Side-chain swaps in a nanobody against a tail assembly chaperone

The target is a tail assembly chaperone, or possibly one domain of it: MTDQPVTEAQPGPKYPHVYVQLTGQDGNAFMVMGLVQRALREAGASKEELDAYLAESMSGDYENLLRVAASWVEVG

The starting nanobody, numbered sequentially rather than by an antibody scheme, is: QVQLQESGGGLVQAGGSLRLSCTYSGQLDDDYLHGWFRQAPGKERETVATIAGRTGMTQYADAVKGRFTISRDNAKDTVYLEMNSLKPEDTAVYYCASLDLAVSRPLPINWGQGTQVTVSS

Predicted complex (target, then binder):
């Protein structure tokens, strides 16, 4: 996958070809972070990216966790 | 393989304190999420606090910020929840949990059996 750097706030997710089904309404925070983390890792995200995802997800409340998930991958 | 053993629950007066402990067995590395959840009667289970194994970053539910502290003792593979200024609303079964981020799906969250915390007014 040859990505061009995105240096500004993107309208879409950083990994737009990665899809994560978040089936439970409030699926607990572990499931959301776990599913997105694994999808990013399987898509080849670096350890630095994986750590950044977790840091962003844990920087706020549950609504932030969902917003961060959608900023990294396509969510359903 | 990973087994969780909780301790520290009980009955306490409002304004009091408790410390919950969760000891992990097996092989834990830094690619785990650890945390505490709670479920009050008639309510959905909710996240109380989480800690990332590698970074030590923590996250708290708004209802417990400033009163509860999650921490990890890496040498003992133990995660703690220090609960201060307890309120009757904190009454719930508290569960410790871990999730291994390094393995492929479908690895479920590892849950403890739960420990009752009851805060009387």
């Amino acid at each position: 996958m040859t990505d061009q750097p995105v240096t500004e706030a993107q309208p879409g997710p950083k990994y737009p070809h990665v899809y994560v089904q978040l089936t439970g309404q409030d699926g607990n925070a572990f499931m959301v972070m776990g599913l997105v983390q694994r999808a990013l890792r399987e898509a080849g995200a670096s350890k630095e990216e994986l750590d950044a995802y977790l840091a962003e997800s844990m920087s706020g409340d549950y609504e932030n966790l969902l917003r961060v998930a959608a900023s990294w991958v396509e969510v359903g | 393989q990973v087994q969780l053993q909780e301790s520290g629950g009980g009955l306490v007066q409002a304004g009091g304190s408790l410390r919950l402990s969760c000891t992990y067995s097996g092989q834990l590395d830094d690619d785990y999420l650890h945390g505490w959840f709670r479920q009050a009667p008639g309510k959905e289970r909710e996240t109380v606090a989480t800690i990332a194994g590698r970074t030590g970053m923590t996250q708290y539910a708004d209802a417990v910020k400033g009163r509860f502290t999650i921490s990890r003792d890496n040498a003992k593979d133990t995660v703690y929840l220090e609960m201060n200024s307890l309120k009757p609303e904190d009454t719930a079964v508290y569960y410790c949990a871990s999730l291994d981020l390094a393995v492929s799906r479908p690895l479920p969250i590892n849950w403890g059996q739960g420990t009752q915390v009851t805060v009387s007014s």

All structures and effects described here come from computational prediction, and none has been measured.

The first trial makes V103→T and P108→K in CDR3, and the variant is predicted to bind better than the starting design. V103 grazes target R38 and R41, whereas threonine grazes only R38, and position 108 has no lasting contact in either form. A polar side chain may suit the neighboring arginines, but the contacts do not explain the gain. Both swaps pass into the incumbent, the best design so far.

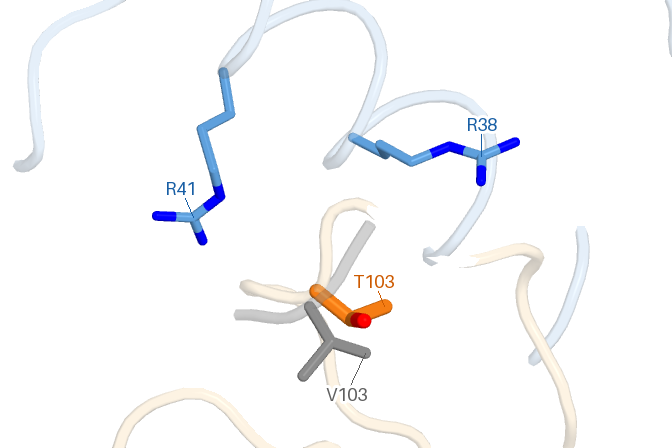
V103→T beside target R38 and R41, with the old side chain in gray, the new one in orange and target residues in blue. Only one of the repeated predictions is pictured each time, with dashes for its possible hydrogen bonds; some don't hold up in repeat predictions, and the text doesn't count them.

The L107→F variant, also altered in CDR3, seems in the model to bind less strongly than the incumbent. Leucine lies against target M31, G34, L35 and R38, and phenylalanine meets the same residues. A rigid ring may fit this stretch of helix less comfortably than a branched aliphatic chain. L107 stays.

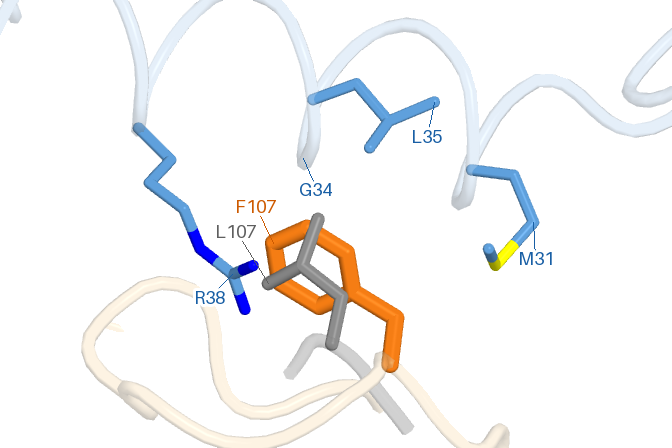
L107→F with target M31, G34, L35 and R38.

Per the model, R54→Y in CDR2 with A102→E in CDR3 probably lowers affinity. R54 forms a salt bridge with target D51, despite lying near the like charge of K47. Tyrosine rests against K47 but gives up the bridge, while glutamate, like alanine, only brushes target R41. The lost charge pair is a plausible cause, though the swaps are not separated. Neither is kept.

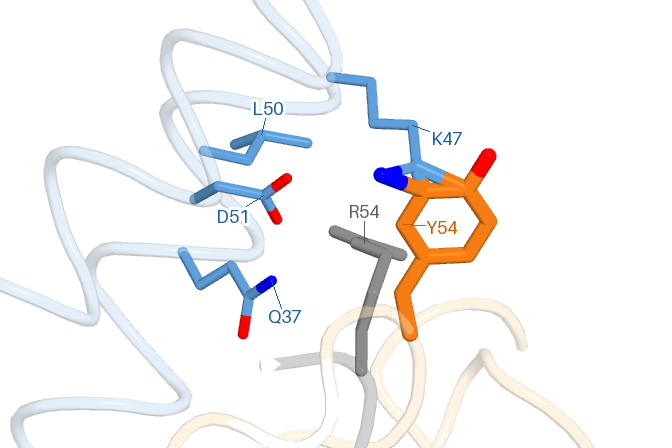
R54→Y with target Q37, K47, L50 and D51.

Checked in silico, A102→Q with T103→D looks neutral for binding. Position 102 still just reaches target R41, and aspartate at 103 skims R38 and R41 without forming a salt bridge. Placing an acid near these arginines does not appear to be enough, and the incumbent stands.

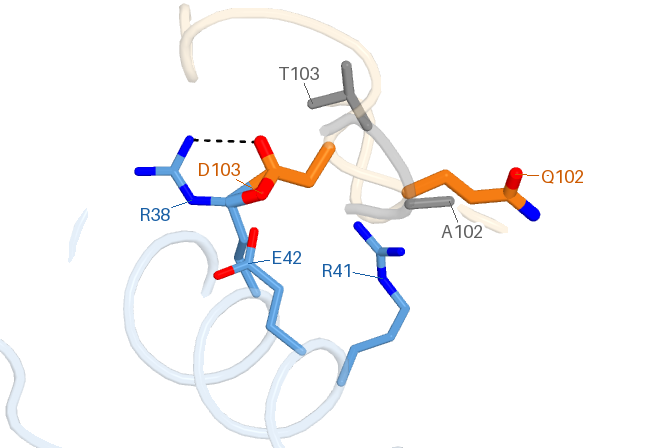
T103→D and A102→Q with target R38, R41 and E42.

Once L33→S in CDR1 and S98→N in CDR3 are made, the nanobody is expected to grip the target more loosely. L33 covers target F30 and M33, but serine reaches only F30, and position 98 stays marginal to F30. The binder's T50 and A52 also lose target M58, and its A97 loses F30. Thinner hydrophobic packing probably accounts for the decline, and both swaps are dropped.

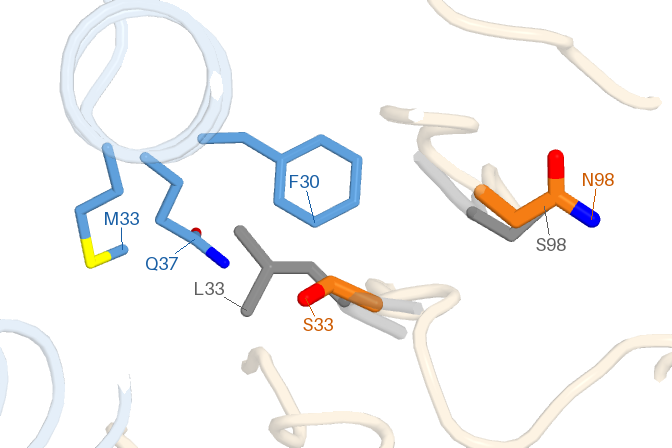
L33→S and S98→N with target F30, M33 and Q37.

The next trial, H34→M in CDR1, improves predicted binding. Both side chains make only glancing contact with target F30, so the effect seems indirect. Elsewhere, the binder's D31 gains a hydrogen bond to target Q37, and the backbones of L101 and S104 bond to target R38. Methionine may help the loops settle against the helix, and it joins the incumbent.

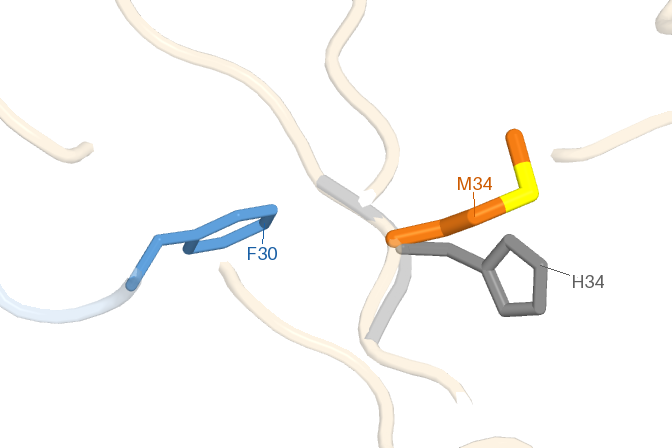
H34→M with target F30.

The T50→L variant, altered in CDR2, is predicted to bind worse. Threonine touches target F30 and M58, while leucine retains only F30. The backbone bonds from L101 and S104 to target R38 also disappear, although L101 gains one to R41. The larger residue may shift how the nanobody sits, even on a hydrophobic patch. T50 is retained.

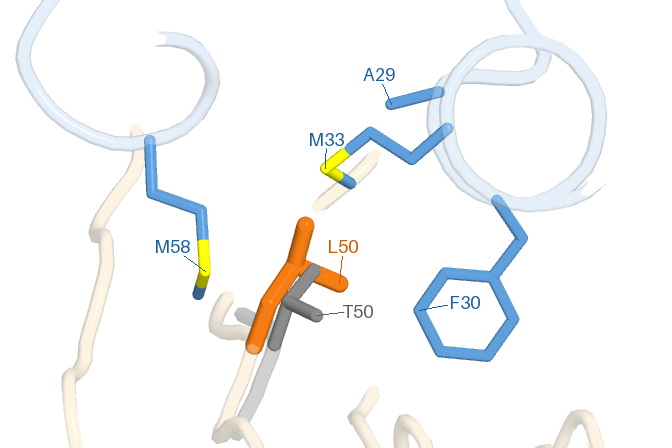
T50→L with target A29, F30, M33 and M58.

With I109→D in CDR3, modelled binding appears weaker than the incumbent's. Isoleucine lies against target F30 and M31. Aspartate keeps M31 and hydrogen-bonds to target N28, but leaves F30, and the binder's framework residue F37 loses N28. A new polar bond seems poor compensation for putting charge beside nonpolar side chains, and the swap is discarded.

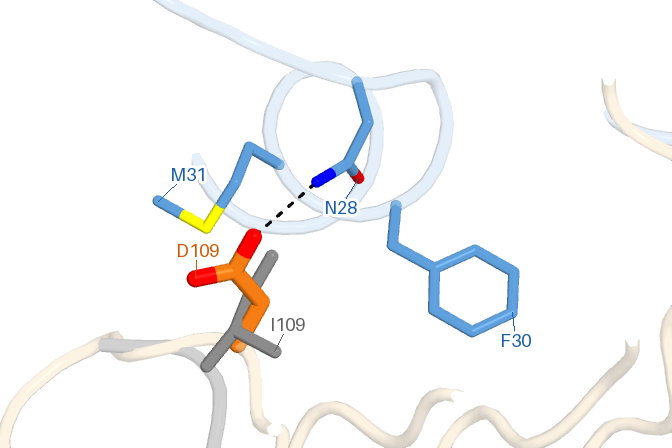
I109→D with target N28, F30 and M31.

According to the model, D31→Y with M34→S, both in CDR1, probably reduces affinity sharply. D31 hydrogen-bonds to target Q37 and forms a salt bridge with R41, and tyrosine trades these for packing against R41 and K47. Serine still grazes target F30, but replaces the methionine that helped earlier. Either loss could matter, and neither swap is kept.

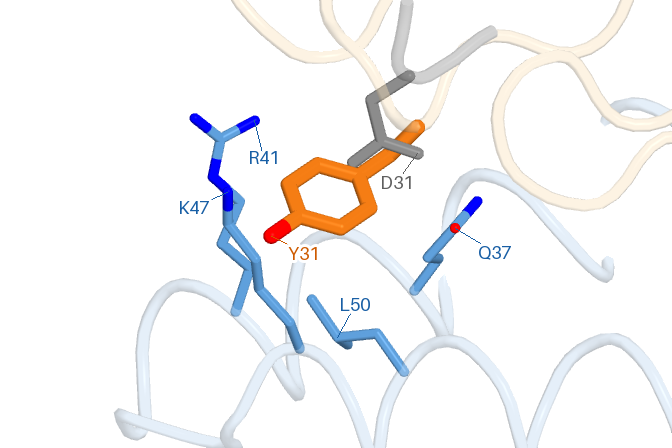
D31→Y with target Q37, R41, K47 and L50.

In silico, M57→L in CDR2 with A102→G in CDR3 looks like an upgrade in binding. Leucine preserves methionine's contacts with target A55 and M58, and glycine remains at the edge of target R41. The binder's L101 backbone now bonds to R41, and the T103 backbone to R38 and R41, while D31 loses its salt bridge. Glycine's flexibility may let the loop turn its carbonyls toward the arginines, although leucine could also contribute. Both swaps are carried forward.

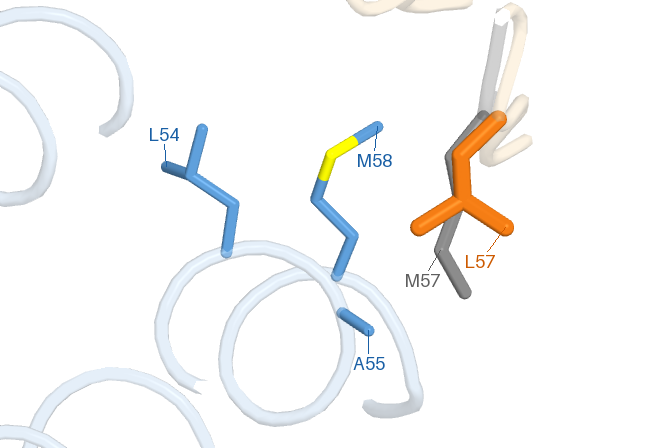
M57→L with target L54, A55 and M58.

After L107→Y, the nanobody is expected to hold the target far more loosely. Tyrosine hydrogen-bonds to the backbone of target G34 and keeps L35 and R38, but loses leucine's contact with M31. Taken with the phenylalanine result, this suggests that the site disfavors aromatic rings, even one that offers a hydrogen bond. Leucine remains.

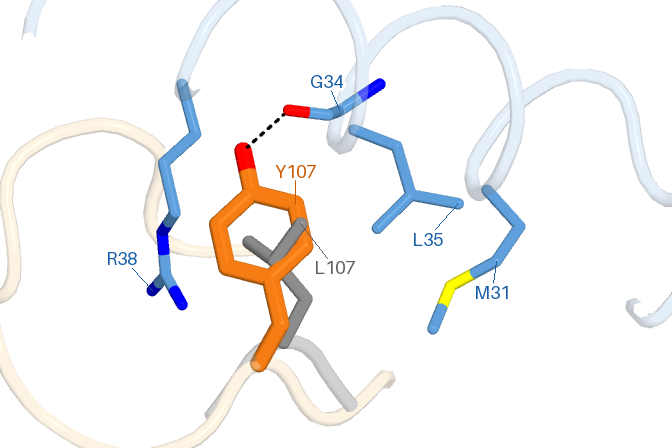
L107→Y with target M31, G34, L35 and R38.

Pairing R54→Y with S98→H greatly impairs predicted binding. Tyrosine again touches target K47 and forfeits the salt bridge to D51. Histidine, like serine, hardly meets target F30, and the T103 backbone loses its bond to target R41. A second decline with Y54 points toward the missing bridge, though histidine may add to the cost. The incumbent is unchanged.

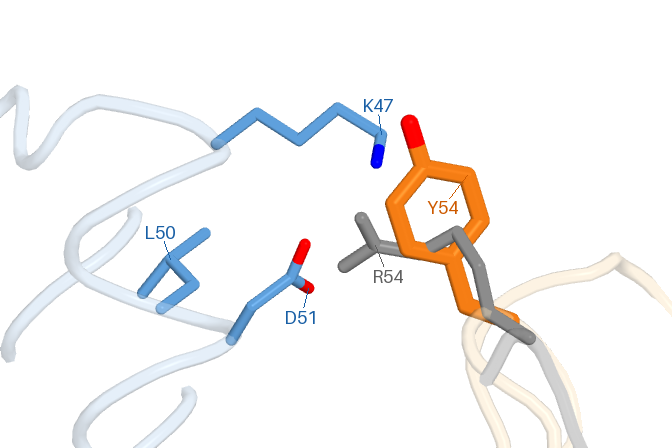
R54→Y with target K47, L50 and D51.

The variant carrying L28→I in CDR1 and G53→S in CDR2 is predicted to bind about as well as the incumbent. Neither position is in sustained contact with the target before or after, which fits the lack of effect. The pair is not adopted.

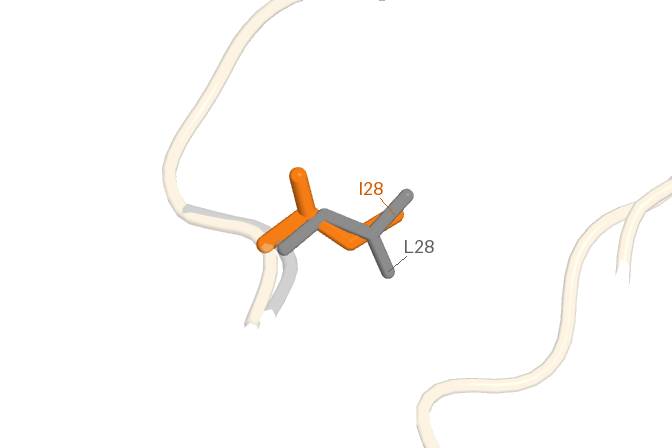
L28→I, with no target residue close enough to be drawn.

With S98→K and S104→R in CDR3, computed binding seems about as strong as the incumbent's. The new side chains, like the serines, only skim target F30 and R38, respectively. The binder's D31 regains its salt bridge to target R41 as T103 loses its backbone bond there. These peripheral positions appear to tolerate long, charged residues, but the swaps are not carried forward.

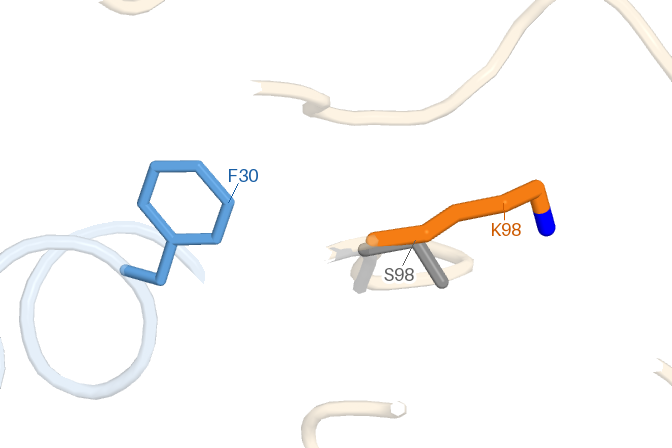
S98→K with target F30.

By the model's estimate, D31→S with I109→R probably lowers affinity. Position 31 now bonds to target Q37 through its backbone. Arginine keeps isoleucine's contacts with target F30 and M31 and gains a salt bridge to D26, but loses N28. The binder's F37 also loses N28, and its A52 loses target M58. As with aspartate, charge at 109 may unsettle the packing, although removing D31 could share the blame. Both swaps are dropped.

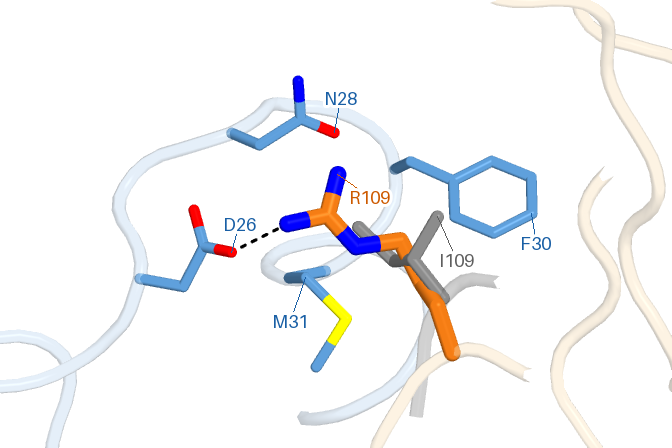
I109→R with target D26, N28, F30 and M31.

Evaluated in silico, D29→S in CDR1 with G53→S looks like an improvement in binding. Neither position holds a stable contact with the target in either form, so the contacts offer no explanation. G53→S made no evident difference alongside L28→I, which hints at a role for D29→S without isolating it. Both swaps are kept.

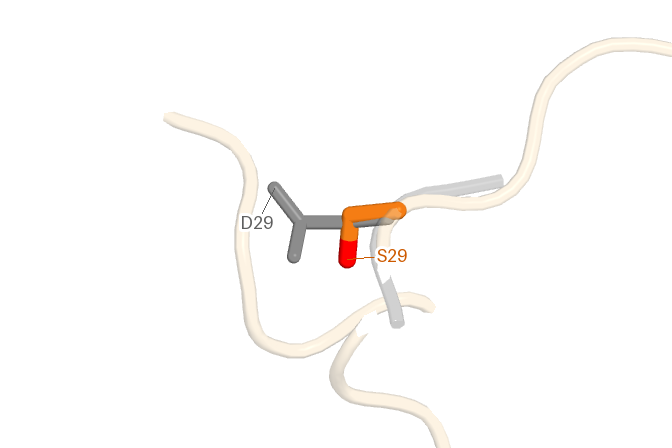
D29→S, with no target residue near enough to be drawn.

This variant is the best overall, with a confidently modelled interface and far better predicted binding than the starting design. It carries D29→S, H34→M, G53→S, M57→L, A102→G, V103→T and P108→K.

Its sequence is: QVQLQESGGGLVQAGGSLRLSCTYSGQLSDDYLMGWFRQAPGKERETVATIASRTGLTQYADAVKGRFTISRDNAKDTVYLEMNSLKPEDTAVYYCASLDLGTSRPLKINWGQGTQVTVSS

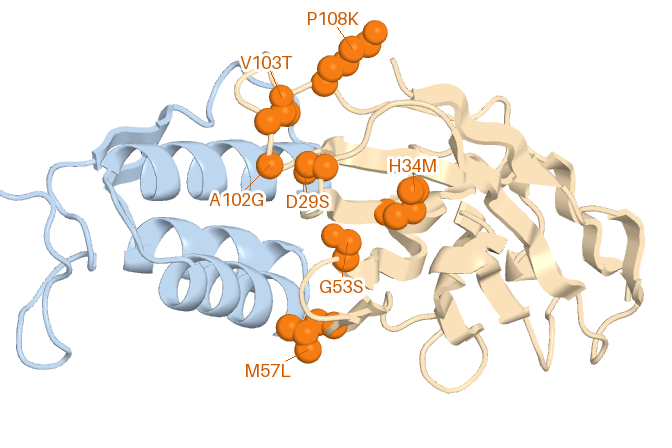
The whole final complex, with the target in pale blue, the nanobody in pale orange and side chains that differ from the start as orange spheres.

The predictions favor a binder that covers target F30, M31, M33 and M58 with closely fitting, mostly nonpolar side chains. The nanobody's L33, F37, T50, L99 and I109 surround F30, while T50, A52 and Q59 meet M58 and L57 rests on target A55. Position 50 does better with a small threonine than with leucine, and position 107 with leucine than with an aromatic ring. Methionine is favored at binder position 34, apparently for indirect reasons.

On the polar side of the site, the predictions favor arginine at binder position 54, opposite target D51. They also favor a CDR3 whose backbone at L101, T103 and R105 can bond to target R38 and R41, here with glycine at 102. The changes to avoid are aromatics at 107, added bulk at 50 and aspartate at 109. On the less certain evidence of paired swaps, they also include arginine at 109, a small polar residue at 33, and the loss of R54 or D31.